# Mutating a nanobody against a Terrimonas ferruginea iron chaperone

The target is an iron chaperone from Terrimonas ferruginea: MAFTSIDAYIASCAAEHKEGLEQMRQIIRKAAPGAEEVISYAMPTFRLNDRNLIHFAANKNHIGLYPGPGVIEEFAAETTAYNGSKGSIHFPYDKALPKTLITRMVKAGIRRNEERAAKRAKK

The starting nanobody, numbered sequentially along its chain: QVQLQESGGGLVQAGGSLRLSCAASGSTSSFYSAGWYRQAPGKEREFVAAIYDDGDTFYADSVKGRFTISRDNAKNTVYLQMNSLKPEDTAVYYCAVLLKRSLRKSYWGQGTQVTVSS

Backbone model:
Amino acid sequence: MAFTSIDAYIASCAAEHKEGLEQMRQIIRKAAPGAEEVISYAMPTFRLNDRNLIHFAANKNHIGLYPGPGVIEEFAAETTAYNGSKGSIHFPYDKALPKTLITRMVKAGIRRNEERAAKRAKK
Amino acid sequence: QVQLQESGGGLVQAGGSLRLSCAASGSTSSFYSAGWYRQAPGKEREFVAAIYDDGDTFYADSVKGRFTISRDNAKNTVYLQMNSLKPEDTAVYYCAVLLKRSLRKSYWGQGTQVTVSS
């Protein structure tokens, strides 16, 4: 089922996961105020400078955060306590979200987004 | 219409210091974030430093410990103190900002030349 908004996406999730998903949304929203909220790749997505900035998703046992592989690499030392992949970090539903860490990753994503926008403008 | 004006560039000997300023005009909104980027001839524009409205800062590894970013909210101005300058710091330095009113688009200044002679 294709969702048209992050609200609809979260509404479709299991009731016990909704609070954590909304908390993730609010952390990102505060860290990137006014960034456009859309669905992209079937996931909640924030956009900046006409590009995807960060995604998150409800998975079976965790919230997946997808800040981009460069951000994952930059924060590798700070995220050793979490499972993940090259492009994602996994936050279990039953643990409090690390607001400060997520905020810093969003800010790093903003910086990388701006670098990419500047490079393309030169062309 | 928001306009950014960089100043403080110039020619300096290796080991010297410069302080860059970036002042915003034409906006009623303060910075959410402000940053410095630089571009040397024939190279891509690269990140130098950023500061956020909560005081959080980021630095490129190549400048960490030598450069300090700061802001003066009353003047709507961001600064880059550059110490222990090296010839490889030679570049045009650009200010980029995101305004609290909207993070849909970054605003960029015209750039100021920094030249570090050996």

All structures and binding outcomes here are computed predictions, not measurements.

## D56E

D56E lengthens the binder's Asp56, a CDR2 residue that forms salt bridges with target Arg104 and Lys107. The binding prediction is a large loss, and the mutant cannot be placed confidently. Since glutamate keeps the charge, these salt bridges probably depend on aspartate's shorter reach.

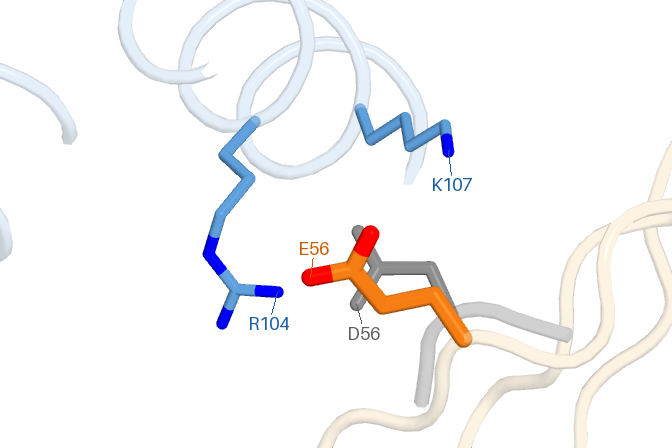
D56E overlaid on the parent's pose, with the old side chain gray, the new one orange, and target Arg104 and Lys107 blue. Here and below, any dashes link polar atoms that lie close in one sampled model; the text counts only contacts that most of the models share.

## L103I

In CDR3, L103I replaces a leucine resting on target Ala32 and Pro33. This makes for a better predicted binder, which becomes the parent. Ile103 keeps both contacts and adds target Ala35, so branching nearer the backbone may suit this loop.

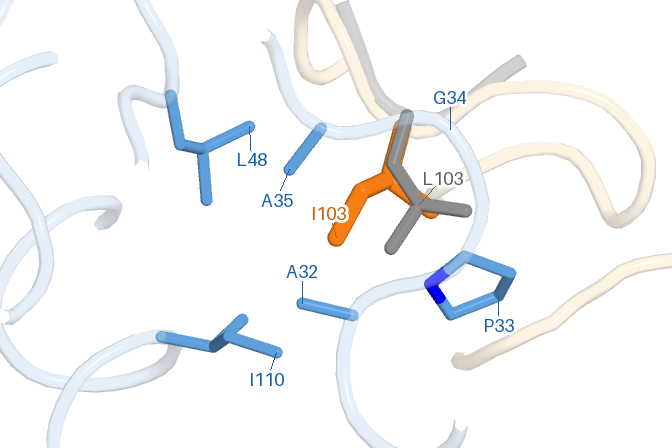
L103I beside target Ala32, Pro33, Ala35, Leu48 and Ile110.

## Y32W and S106D

Tyr32 in CDR1 hydrogen-bonds to the backbone of target Ala31 and touches Pro33, while Ser106 in CDR3 hydrogen-bonds to target Asn49 and Glu114. Y32W with S106D is predicted to make the nanobody bind far worse, leaving no reliable pose. Tryptophan lacks the hydroxyl and aspartate may repel Glu114; either could be responsible.

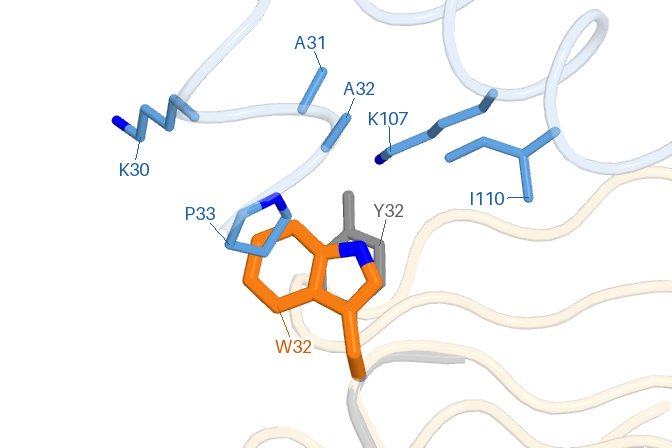
Y32W on the parent's pose, near target Ala31, Pro33 and Ile110.

## A96L and S106A

A96L enlarges a CDR3 alanine that only grazes target Glu114, and S106A removes the serine hydroxyl beside target Asn49 and Glu114. The prediction is a large gain, and both mutations are carried forward.

Leu96 now lies against Glu114, which Ala106 hardly reaches. Binder Tyr32 and Ile103 gain contact with target Ile110, and binder Phe58 with target Phe75. Meanwhile, the binder loses hydrogen bonds from Tyr37 to target Glu114 and from Tyr52 to target Lys107, and its Leu98 leaves target Leu48. Better nonpolar packing may outweigh the lost bonds, though neither mutation can be credited alone.

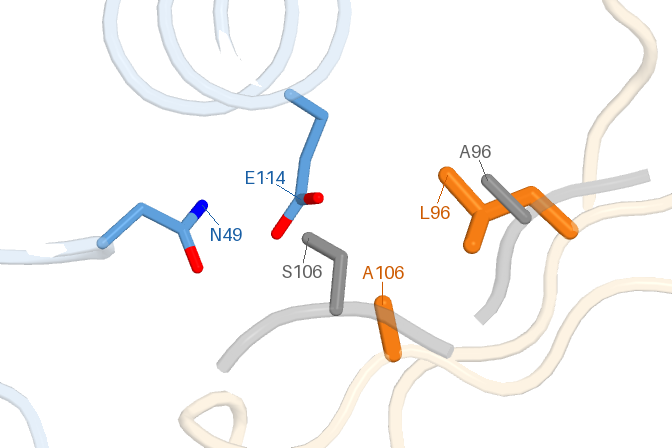
A96L and S106A with target Asn49 and Glu114.

## S102N and I103P

S102N alters a CDR3 serine that brushes target Pro33 and Gly34. I103P replaces its neighbour, which contacts target Ala32, Pro33, Leu48 and Ile110 and shares a backbone hydrogen bond with Pro33. Together they make a much worse predicted binder.

Asn102 finds no stable partner, and Pro103 touches only Pro33 and Gly34. Binder Tyr52 regains its hydrogen bond, but binder Tyr32 and Phe58 lose packing. Proline, with its restricted backbone and missing amide hydrogen, is a plausible cause.

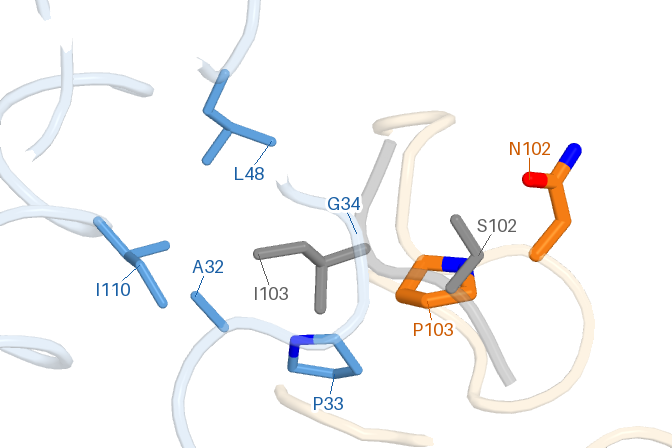
S102N and I103P near target Ala32, Pro33, Gly34, Leu48 and Ile110.

## Y32R and L96R

Y32R and L96R put arginines in place of binder Tyr32, which touches target Ala31, Pro33 and Ile110, and binder Leu96, which touches target Glu114. The mutant is expected to bind far worse, and its placement is uncertain. Arg96 could in principle pair with Glu114, but Arg32 brings charge to a nonpolar patch, which may be the greater cost.

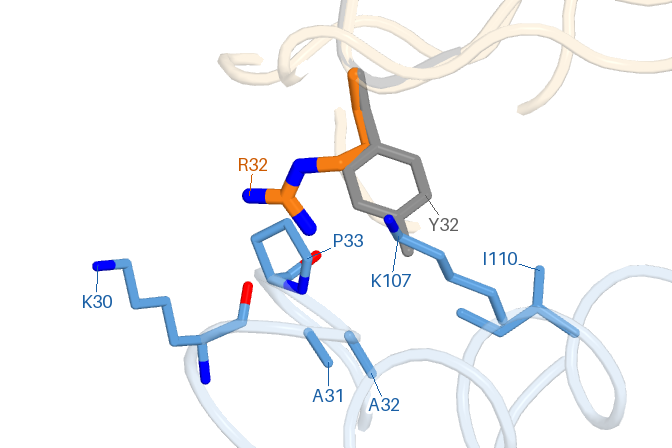
Y32R on the parent's pose, near target Ala31, Pro33 and Ile110.

## F58Q and K100V

F58Q removes a CDR2 ring lying against target Phe75, Arg104, Lys107 and Arg111, while K100V changes a CDR3 lysine that skims target Pro33. The computed result is a large loss, with no dependable structure. Losing the ring seems the likelier cause, given its broader contacts.

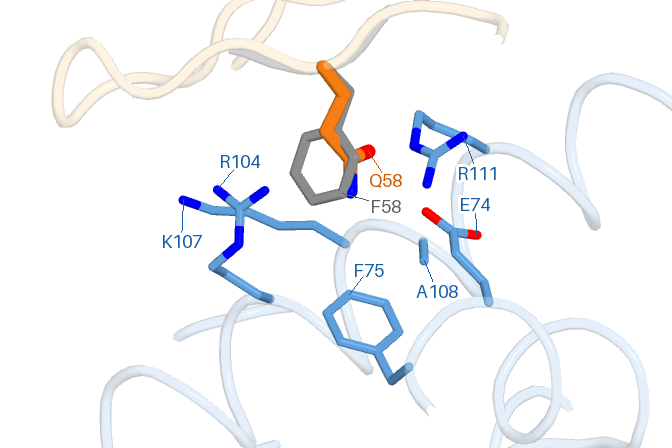
F58Q on the parent's pose, among target Phe75, Arg104, Lys107 and Arg111.

## F58Y and I103P

F58Y adds a hydroxyl to that same ring, and I103P again replaces the isoleucine bonded to the backbone of target Pro33. The pair makes a far worse predicted binder that adopts no clear pose. Proline is suspect again, so this says little about tyrosine alone.

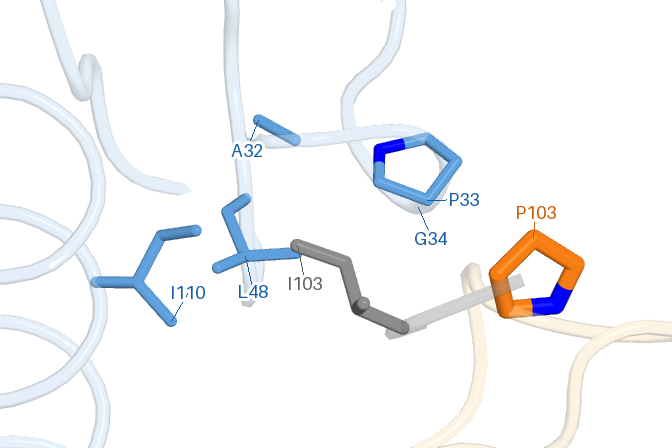
I103P beside target Ala32, Pro33, Gly34, Leu48 and Ile110.

## D54L

D54L replaces the CDR2 aspartate that forms a salt bridge with target Lys107. The nanobody is predicted to bind much worse and cannot be positioned reliably. Leucine has a similar branched shape but no charge, suggesting that this site needs its polar partner.

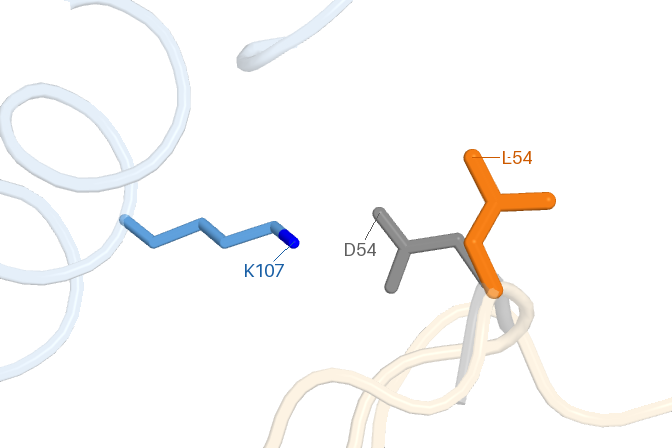
D54L on the parent's pose, beside target Lys107.

## Y52Q

Y52Q changes another CDR2 residue, a tyrosine resting against target Lys107. The prediction is a large loss, without a trustworthy pose. A flat ring can cover lysine's hydrocarbon stem, which flexible, polar glutamine probably does poorly.

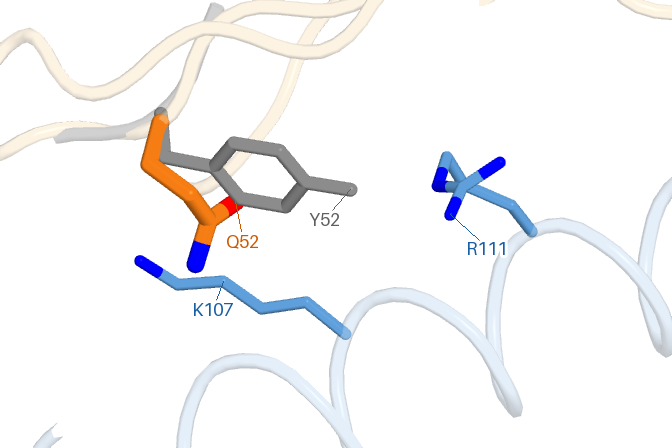
Y52Q on the parent's pose, with target Lys107 and Arg111.

## A106F

A106F enlarges the CDR3 alanine that sits just within reach of target Glu114. It makes for a far worse predicted binder. No convincing complex emerges to show why, but there may be too little room for a ring.

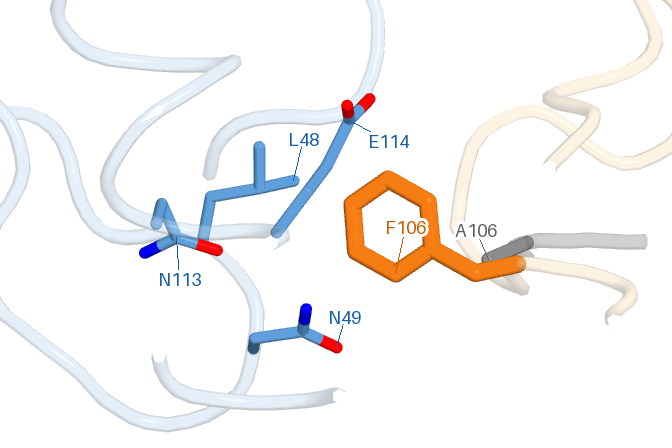
A106F among target Leu48, Asn49, Asn113 and Glu114.

## D56T and R104Y

D56T removes the binder charge paired with target Arg104 and Lys107. R104Y changes the binder's own Arg104, a CDR3 residue touching target Gly34. The mutant is expected to bind far worse, and its pose is unresolved. Threonine cannot form salt bridges, which may suffice to explain this, although the tyrosine could contribute.

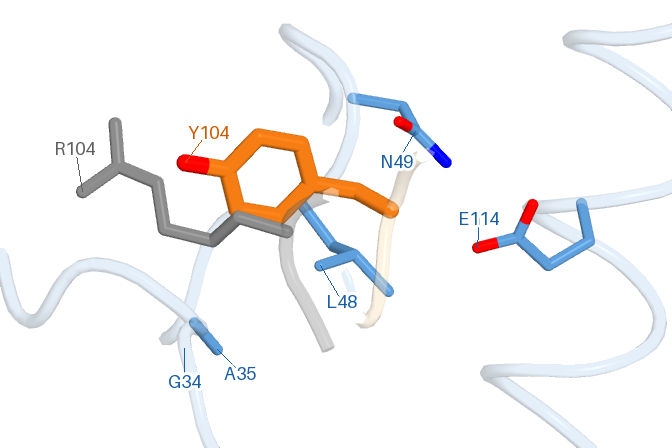
Binder mutation R104Y near target Gly34, Ala35, Leu48 and Asn49.

## L96K and I103L

L96K puts a lysine where binder Leu96 meets target Glu114. I103L restores the original leucine at the position contacting target Ala32, Pro33, Leu48 and Ile110. The computed result is a gain, and this mutant becomes the parent.

Lys96 keeps the packing against Glu114 and adds a salt bridge, while Leu103 retains its partners except Pro33. Binder Tyr37 and Thr57 gain hydrogen bonds to target Glu115 and Arg104, respectively, and binder Ala106 settles against Glu114. Some contacts go, including the backbone bond from binder Phe47 to Glu115. The new charge pair is the likeliest benefit, since isoleucine outperforms leucine in the earlier comparison, but lysine is not tested alone.

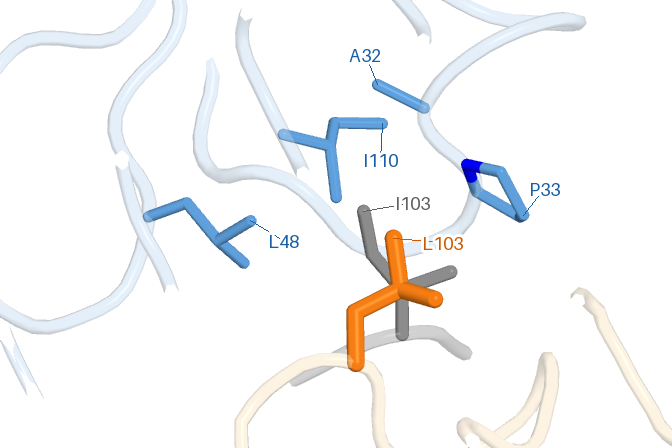
I103L with target Ala32, Pro33, Leu48 and Ile110.

## Y52W

Y52W widens the CDR2 ring that leans on target Lys107. This gives a much worse predicted binder with no settled pose. Taken with Y52Q, it suggests that the site depends on ring size as well as aromatic character.

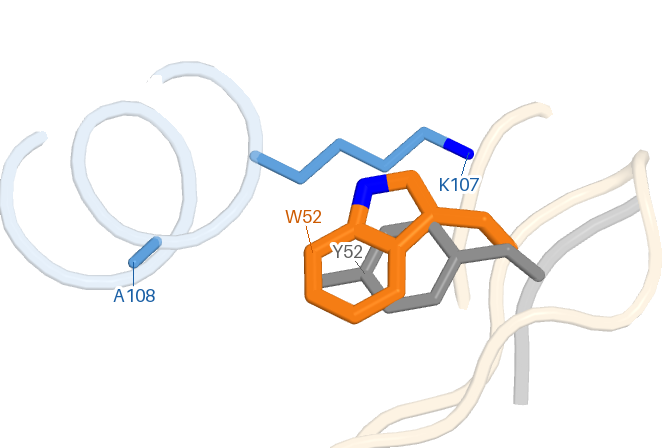
Y52W beside target Lys107 and Ala108.

## Y32L and F58E

Y32L replaces the tyrosine that hydrogen-bonds to target Ala31 and covers Pro33 and Ile110. F58E replaces the ring against target Phe75, Arg104 and Lys107. The nanobody is predicted to bind far worse, and its contacts cannot be assigned. Any attraction between glutamate and the basic helix apparently fails to make up for removing both rings.

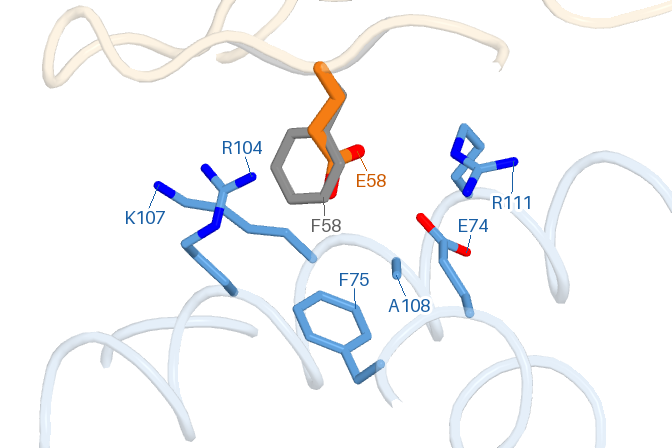
F58E on the parent's pose, among target Phe75, Arg104, Lys107 and Arg111.

## D54N and D56G

D54N and D56G neutralize the binder aspartates that share target Lys107, with Asp56 also engaging target Arg104. The prediction is a large loss, with no credible pose. Missing salt bridges are the simplest explanation, though glycine may also loosen CDR2.

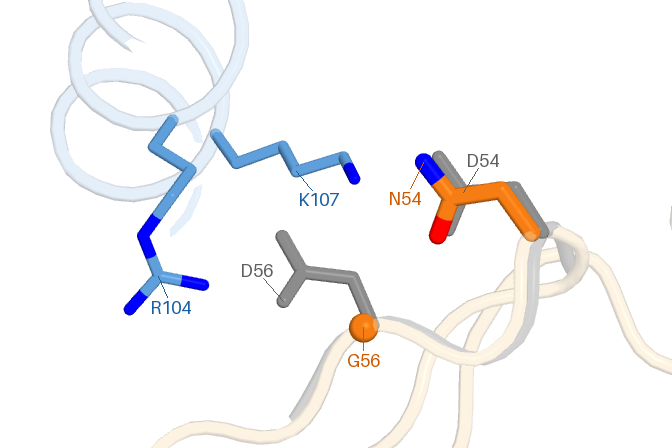
D54N and D56G on the parent's pose, facing target Arg104 and Lys107.

## Y32T and T57Y

Y32T shortens the side chain bonded to target Ala31, and T57Y enlarges a CDR2 threonine whose backbone hydrogen-bonds to target Arg104. They make a far worse predicted binder, whose placement is unclear. The hydroxyl of Thr32 probably falls short of Ala31, and Tyr57 might disturb its own loop.

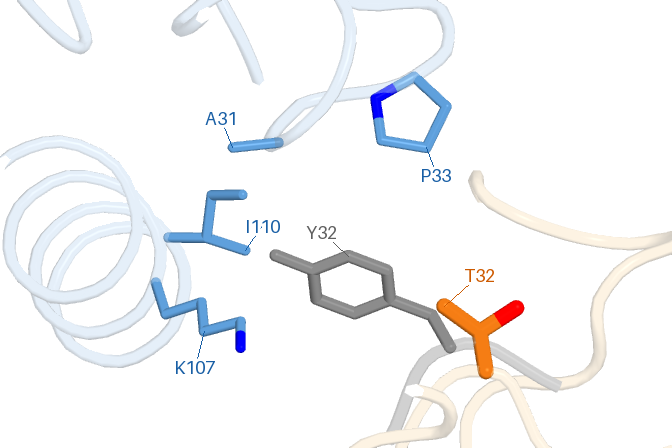
Y32T on the parent's pose, near target Ala31, Pro33, Lys107 and Ile110.

## The final design and what this target wants

The best design is the mutant made with L96K and I103L. It differs from the start only by A96K and S106A, has a confidently modelled interface, and is predicted to bind far better.

Its sequence: QVQLQESGGGLVQAGGSLRLSCAASGSTSSFYSAGWYRQAPGKEREFVAAIYDDGDTFYADSVKGRFTISRDNAKNTVYLQMNSLKPEDTAVYYCKVLLKRSLRKAYWGQGTQVTVSS

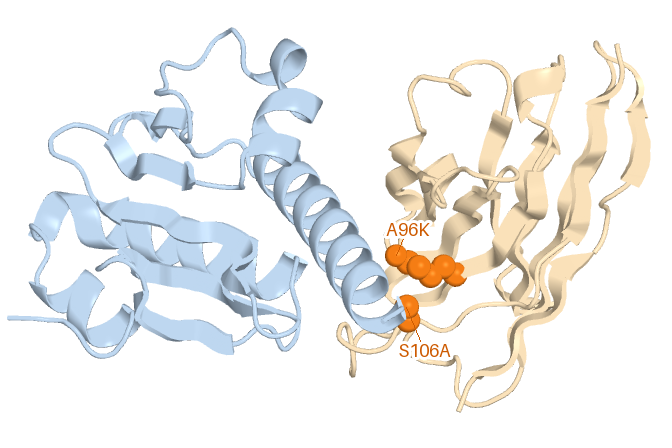
The final complex, with the target pale blue, the binder pale orange, and the side chains changed by A96K and S106A as orange spheres.

The predictions favor a binder that complements both charged regions of the target's helix. Aspartates at binder positions 54 and 56 face target Arg104 and Lys107, while lysine at binder position 96 offers target Glu114 both packing and an opposite charge. Nearby, binder position 106 does best small, as alanine.

They also favor closely fitted rings. Binder Tyr32 bonds to target Ala31 and covers Pro33 and Ile110, binder Tyr52 rests on target Lys107, and binder Phe58 spans target Phe75 and the basic side chains. Leucine or isoleucine at binder position 103 suits the nonpolar patch around target Ala32, Leu48 and Ile110.

Single mutations argue against lengthening Asp56, making Asp54 hydrophobic, exchanging Tyr52 for glutamine or tryptophan, and putting a bulky ring at 106. Paired mutations argue, less directly, against proline at 103 and against replacing Tyr32 or Phe58.